Mutations in a minibinder against bacterial 5-hydroxyisourate hydrolase

The binder covers a patch of strands and adjoining loops on bacterial 5-hydroxyisourate hydrolase, where nonpolar and aromatic side chains lie among polar groups and exposed backbone. It is 65 residues long and lays two helices across this surface.

Target sequence: MAEGAKGGSGRLTTHVLDTMAGRPAAGLALALFAFEADGRRTLLGRATTNADGRLDAPLLGPGTIRTGRFELVFEVAAYFRARGVVLPEPPFLETVPIRFGIADADAHYHVPLLVSPYGYTTYRGS

Starting binder: SEPLRKFHGKVLREIFQQFLEYVAGFGAKMSGEEIQQLFENLQRVAEQVTEEFKEAEAAEKAAAQ

Modelled complex:
């Protein structure tokens, strides 16, 4: 019972923007992992971005968010292929992993991804 | 705040630099219209990024009261 009634008031969110198409990246699949104390990576959940390039619910919501070490893995090549973009084999970017920490479970952590087939940017937003 | 505005500038420079590198490497196979469209697409993303930074600044201001 890692997240019981003692979860914080914060949340974890993302927003994916397609810099090649100039719009939100709709239908982009992603997975959230947590790192355990022994270094193992545990899958917490999967999601797909909506029409606005966001998720319909926070990846970790109030009461569920906790401190720890996490990783988001974005399925970027699959997204671009689904849109008809011809990519090299292997693609320059197959997935984009973003490892980050949550030090304050009462804070909002926004982890956006600005992505094209040739590069990406992430940062802590709000 | 000045740190937040400086960071906003860095994010914008990074995405435009990525665009410039792409066009420099692959633009010989693109029409001028295609390059212009790619630039306009990037500008739309930059506007969304700027809106999010404006929201972050507003939140900073509210917290400082």
């Amino acid at each position: 019972m890692a997240e019981g009634a003692k979860g914080g008031s914060g949340r974890l969110t993302t927003h994916v923007l397609d810099t090649m198409a100039g719009r939100p990246a709709a239908g982009l699949a992603l997975a959230l992992f947590a790192f355990e104390a022994d270094g193992r990576r545990t899958l917490l959940g999967r999601a797909t971005t909506n029409a606005d390039g966001r998720l319909d619910a926070p990846l970790l919501g109030p009461g569920t968010i906790r401190t720890g070490r996490f990783e988001l893995v974005f399925e970027v090549a699959a997204y671009f292929r689904a849109r008809g973009v011809v990519l090299p084999e292997p693609p320059f970017l197959e997935t984009v992993p973003i490892r980050f920490g949550i030090a304050d479970a009462d804070a909002h952590y926004h982890v956006p991804l600005l992505v094209s087939p040739y590069g990406y940017t992430t940062y802590r937003g709000s | 705040s000045e740190p937040l505005r400086k960071f906003h500038g860095k994010v914008l420079r990074e995405i435009f630099q990525q665009f410039l590198e792409y066009v420099a490497g692959f633009g010989a196979k693109m029409s001028g219209e295609e390059i212009q469209q790619l630039f306009e697409n990037l500008q739309r993303v930059a506007e969304q990024v700027t809106e999010e930074f404006k929201e972050a600044e507003a939140a900073e201001k509210a917290a400082a009261q």

Every effect described here rests on a computed assessment of a predicted interface, so neither structures nor outcomes are measured. Each step mutates the parent, meaning the best design up to that point.

1. What does N41S do in helix 2, where the binder's Asn41 hydrogen-bonds to the backbone of target Met20 and Ala21 and rests against Ala21 and Gly22? Predicted affinity decreases sharply, and the starting design remains the parent. The variant cannot be placed reliably on the target. Serine is probably too short to reach the loop backbone as the amide does.

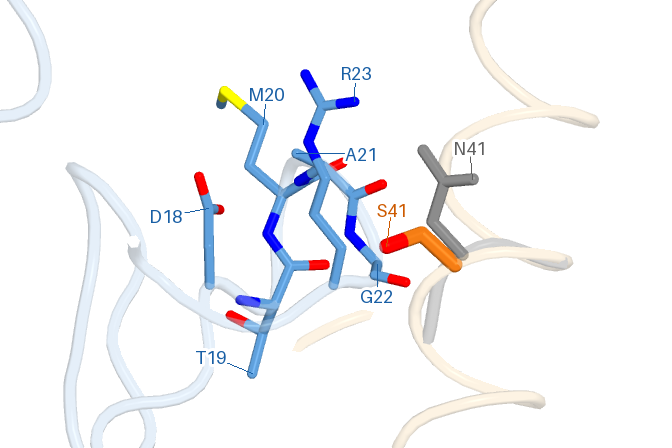
N41S, overlaid on the parent's pose near target Met20, Ala21 and Gly22, with the old side chain gray, the new one orange and target residues blue. Throughout, dashed lines are the polar contacts of just the one model drawn; the text goes by what most predictions agree on, which may be fewer bonds.

2. What follows from E21T and F26E, at two helix 1 positions that make no consistent contact with the target? There is a large increase in predicted affinity, and both mutations are carried forward. Neither new residue steadily touches the target, and binder Leu38 loses contact with target Met20. The contacts do not explain the gain, and neither mutation can be credited alone.

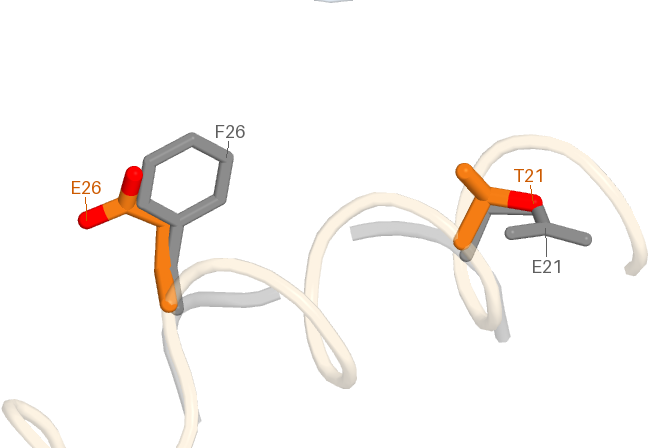
E21T and F26E, with no target residue near enough to draw.

3. In helix 1, binder Gln18 lies against target Tyr118 and Gly119 and hydrogen-bonds to Thr121 and the Tyr120 backbone; in helix 2, Gln48 touches target Leu17. How do Q18M and Q48I fare together? Predicted affinity decreases greatly, so the pair is dropped. Ile48 still touches Leu17, while Met18 shifts to target Thr19 and Val115. The lost hydrogen bonds are a plausible cause, though this step cannot separate the mutations.

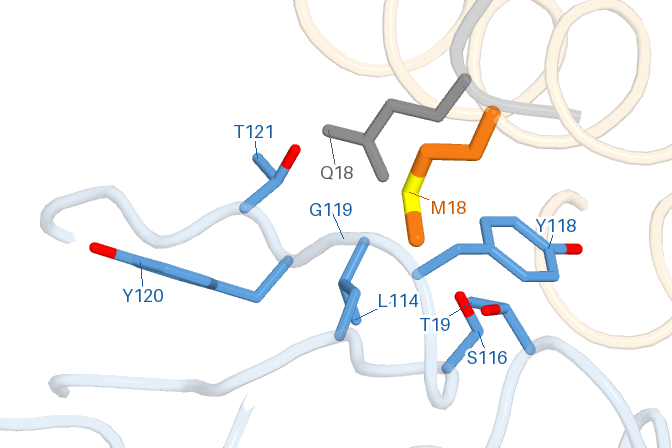
Q18M among target residues including Thr19, Tyr118, Tyr120 and Thr121.

4. Binder Tyr22, in helix 1, sits against target Met20 and Tyr118, while Glu52, in helix 2, hydrogen-bonds to target His15 and forms a salt bridge with Arg54. What comes of Y22M with E52D? The result is a steep decrease in predicted affinity, and the parent stands. Asp52 keeps both polar links, but Met22 has no stable contact, and binder Gln18 rearranges. Suspicion falls on the missing tyrosine, although the shorter acid may contribute.

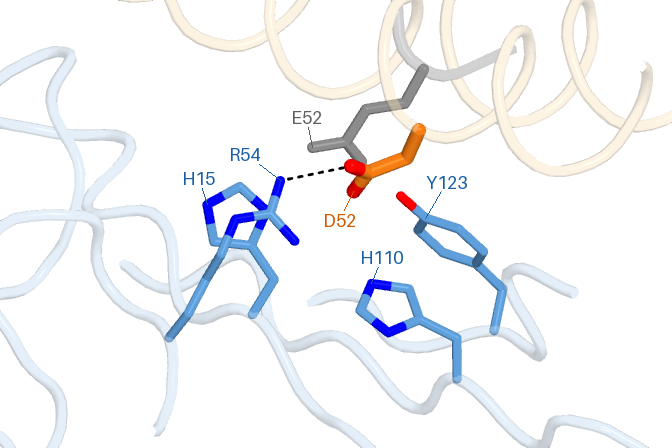
E52D with target His15, Arg54, His110 and Tyr123.

5. What is the effect of L42H, given that this helix 2 leucine leans on target Thr19? Predicted affinity decreases, and leucine stays. His42 keeps the contact and adds a hydrogen bond to the Thr19 backbone, while binder Gln18 loses its bond to the target's Tyr120 backbone. The new bond may not repay the cost of partly burying a polar ring.

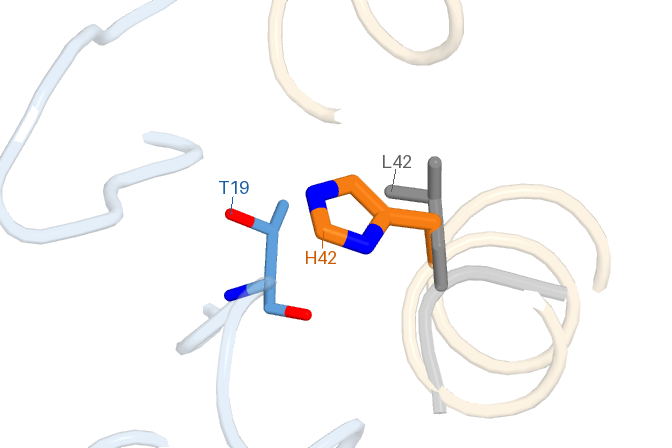
L42H beside target Thr19.

6. How does Q18M behave alone, replacing the amide that bonds to target Thr121 and the Tyr120 backbone? It brings a large decrease in predicted affinity and is discarded. No dependable binding arrangement emerges. This mutation is therefore enough to cause a loss like that in step 3, probably because methionine cannot replace the amide's hydrogen bonds.

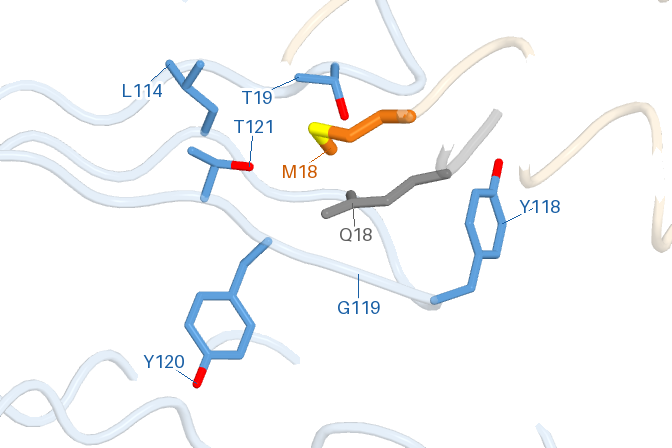
Q18M near target Tyr118, Gly119, Tyr120 and Thr121.

7. What happens when Y22H puts a different ring where the binder's tyrosine meets target Met20 and Tyr118? Predicted affinity decreases markedly, leaving the parent in place. His22 touches the same residues, and binder Gln18 trades its bond to the target's Tyr120 backbone for bonds to Thr19 and the Leu114 backbone. A smaller, more polar ring may cover this patch less well.

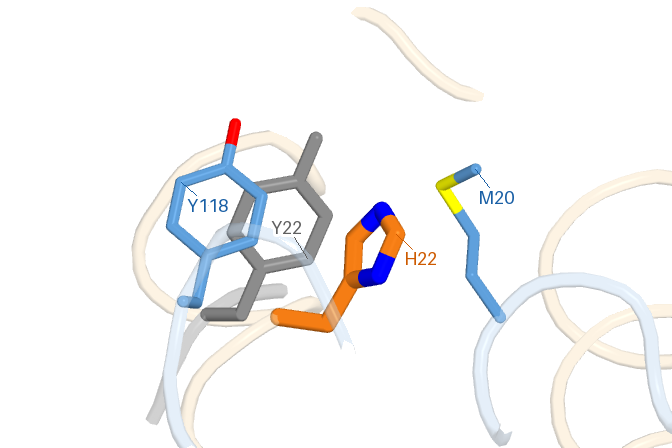
Y22H with target Met20 and Tyr118.

8. And what of Y22L, which replaces that same ring with a branched aliphatic side chain? Again predicted affinity decreases by a wide margin, and tyrosine is retained. Leu22 touches target Met20 and Ser116 but not Tyr118, and binder Gln18 shifts much as before. Together with the methionine and histidine variants, this suggests that the site favors a large aromatic side chain.

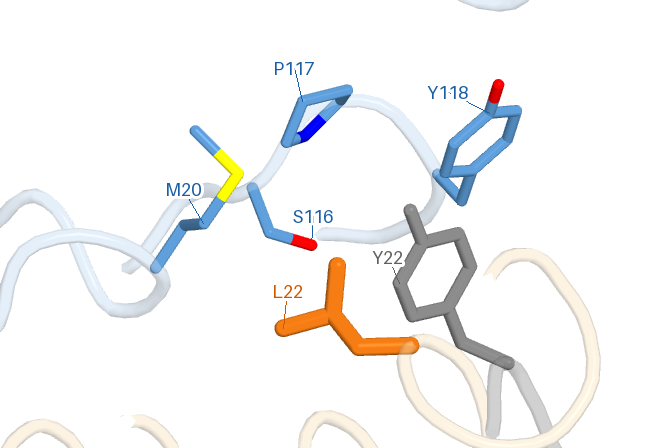
Y22L with target Met20, Ser116, Pro117 and Tyr118.

9. In helix 2, Leu42 touches target Thr19 and Gln48 touches target Leu17. Where do L42R and Q48G lead? They produce a large decrease in predicted affinity, and neither is kept. The binder's placement becomes too uncertain to assign contacts. Arginine may crowd a charge against the loop, and glycine may loosen the helix, but their shares are unknown.

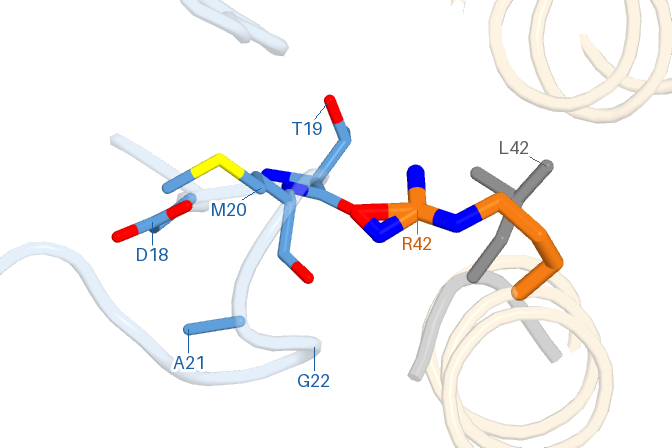
L42R beside the target stretch from Asp18 to Gly22.

10. What does G25V do at a helix 1 glycine with no lasting target contact? Predicted affinity increases, and this variant becomes the parent. Val25 reaches target Tyr118. Binder Ile15 and Gln18 now engage target Thr19 as Leu42 leaves it, and Gln18 gives up its bond to the Tyr120 backbone, so that bond appears dispensable. The added nonpolar contact likely helps, and replacing glycine may also steady the helix.

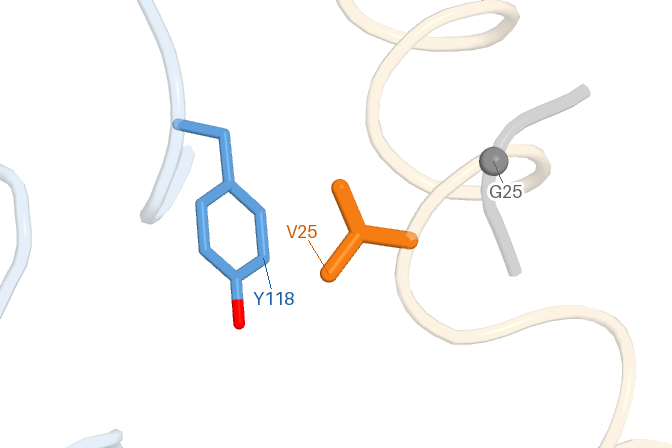
G25V beside target Tyr118.

11. Arg13 in helix 1 and Lys61 in helix 2 have no regular partners on the target. How does the binder respond to R13I with K61E? Predicted affinity is essentially unchanged, and the pair is not adopted. The new residues also stay clear of the target, which probably explains why the altered charge matters so little.

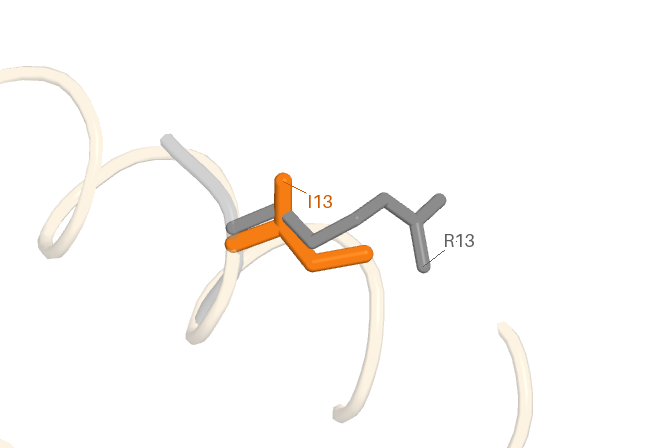
R13I, with no target residue within drawing range.

12. Early in helix 1, Phe7 rests on target Tyr123. What results from F7L? An increase in predicted affinity makes this the new parent. Leu7 still meets Tyr123, while binder Val49 eases away from target Leu114. Leucine may fit the tyrosine ring more comfortably, but the contacts give no clear reason.

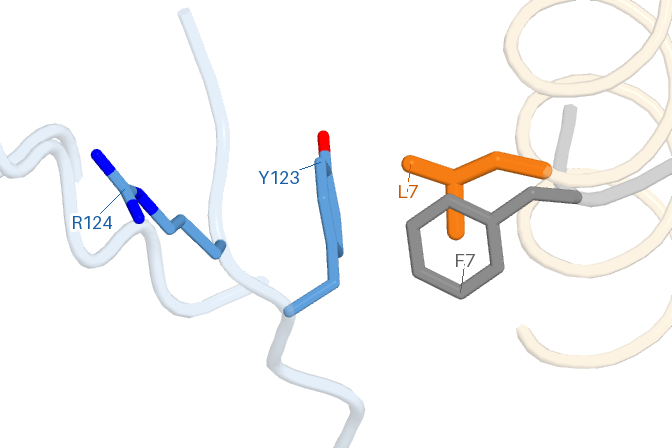
F7L with target Tyr123 and Arg124.

13. What does V49L change, where the helix 2 valine only grazes target Leu17 and Leu114? Predicted affinity holds about level, so the parent keeps valine. Leu49 does settle against both target leucines, yet the extra contact apparently brings no net benefit.

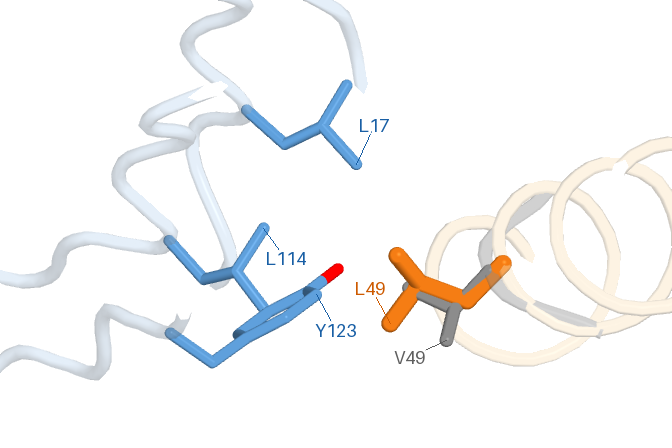
V49L with target Leu17, Leu114 and Tyr123.

14. In the present parent, Gln18 hydrogen-bonds to target Thr19 and Ser116 and to the backbone of Leu114 and Ser116, and also touches Gly119 and Tyr120. How does Q18M fare in this setting? Predicted affinity decreases, though less severely than in step 6, and glutamine stays. Met18 lies against target Thr19, Leu114, Val115 and Tyr120 without hydrogen bonds. Nonpolar contact seems to compensate only partly for the polar network.

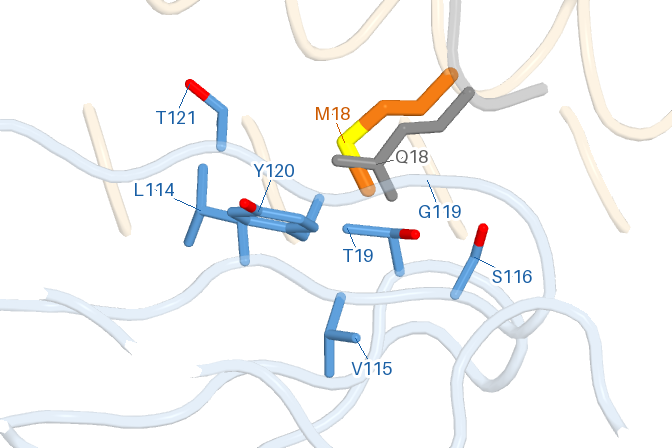
Q18M among target residues including Thr19, Leu114, Val115, Ser116 and Tyr120.

15. Binder Leu38, in helix 2, is back against target Met20 in this parent. What does L38A do? It causes a large decrease in predicted affinity and is set aside. Ala38 makes no steady contact, binder Gln18 loses its packing against target Ser116, and binder Tyr22 parts from Pro117. Leucine's bulk probably covers Met20 and helps seat the neighboring helix.

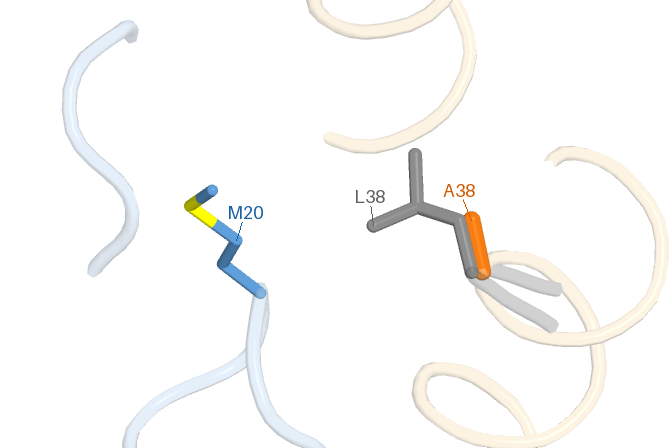
L38A beside target Met20.

16. What happens when Q18W puts an indole in place of the amide bonded to target Thr19, Leu114 and Ser116? Predicted affinity decreases strongly, and the parent is kept. Trp18 bonds to Ser116 and touches Tyr118 but loses the other links, while binder Glu14, Ile15 and Tyr22 lose packing against target Thr121, Thr19 and Pro117, respectively. The ring likely displaces helix 1 and, like methionine, cannot reproduce the amide's bonding.

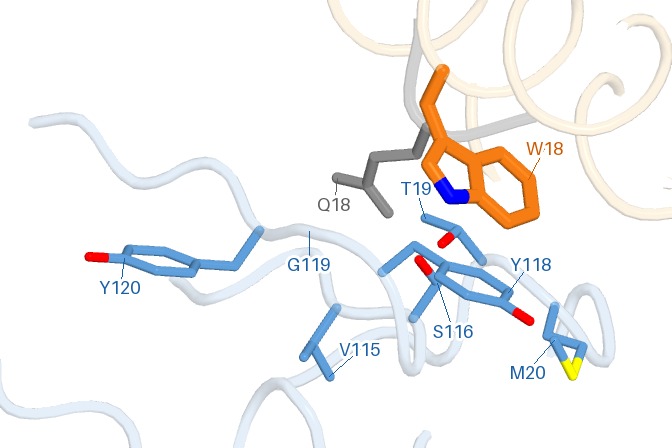
Q18W among target residues including Thr19, Ser116, Tyr118 and Tyr120.

The best design overall comes from step 12 and carries F7L, E21T, G25V and F26E. Its predicted affinity is far above that of the start, and its interface is modelled with confidence.

Final binder: SEPLRKLHGKVLREIFQQFLTYVAVEGAKMSGEEIQQLFENLQRVAEQVTEEFKEAEAAEKAAAQ

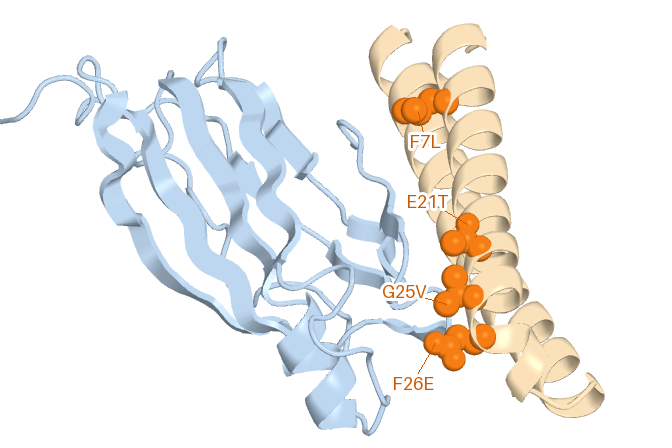
The final complex, with the target pale blue, the binder pale orange and the side chains that differ from the start as orange spheres.

On helix 1, the predictions favor glutamine at position 18, whose amide both donates and accepts hydrogen bonds, and tyrosine at 22, against target Met20, Pro117 and Tyr118. They also prefer valine to glycine at 25, beside target Tyr118, and leucine to phenylalanine at 7, beside target Tyr123. Binder Thr21 and Glu26 are favored as a pair; Glu26 hydrogen-bonds to Tyr118 in the final model, but its separate contribution is untested.

On helix 2, they favor a sizeable nonpolar side chain, leucine, at 38 over target Met20, asparagine at 41 to reach that loop's backbone, and leucine over histidine at 42. Binder Glu52 pairs with target His15 and Arg54, and binder Val11, Glu14, Ile15, Val45, Gln48 and Phe53 complete the interface, though none of these is mutated alone.

The predictions argue against methionine or tryptophan at binder position 18 and against smaller side chains at 22, 38 and 41. They offer no reward for enlarging Val49, so added contact alone is no assurance of higher predicted affinity.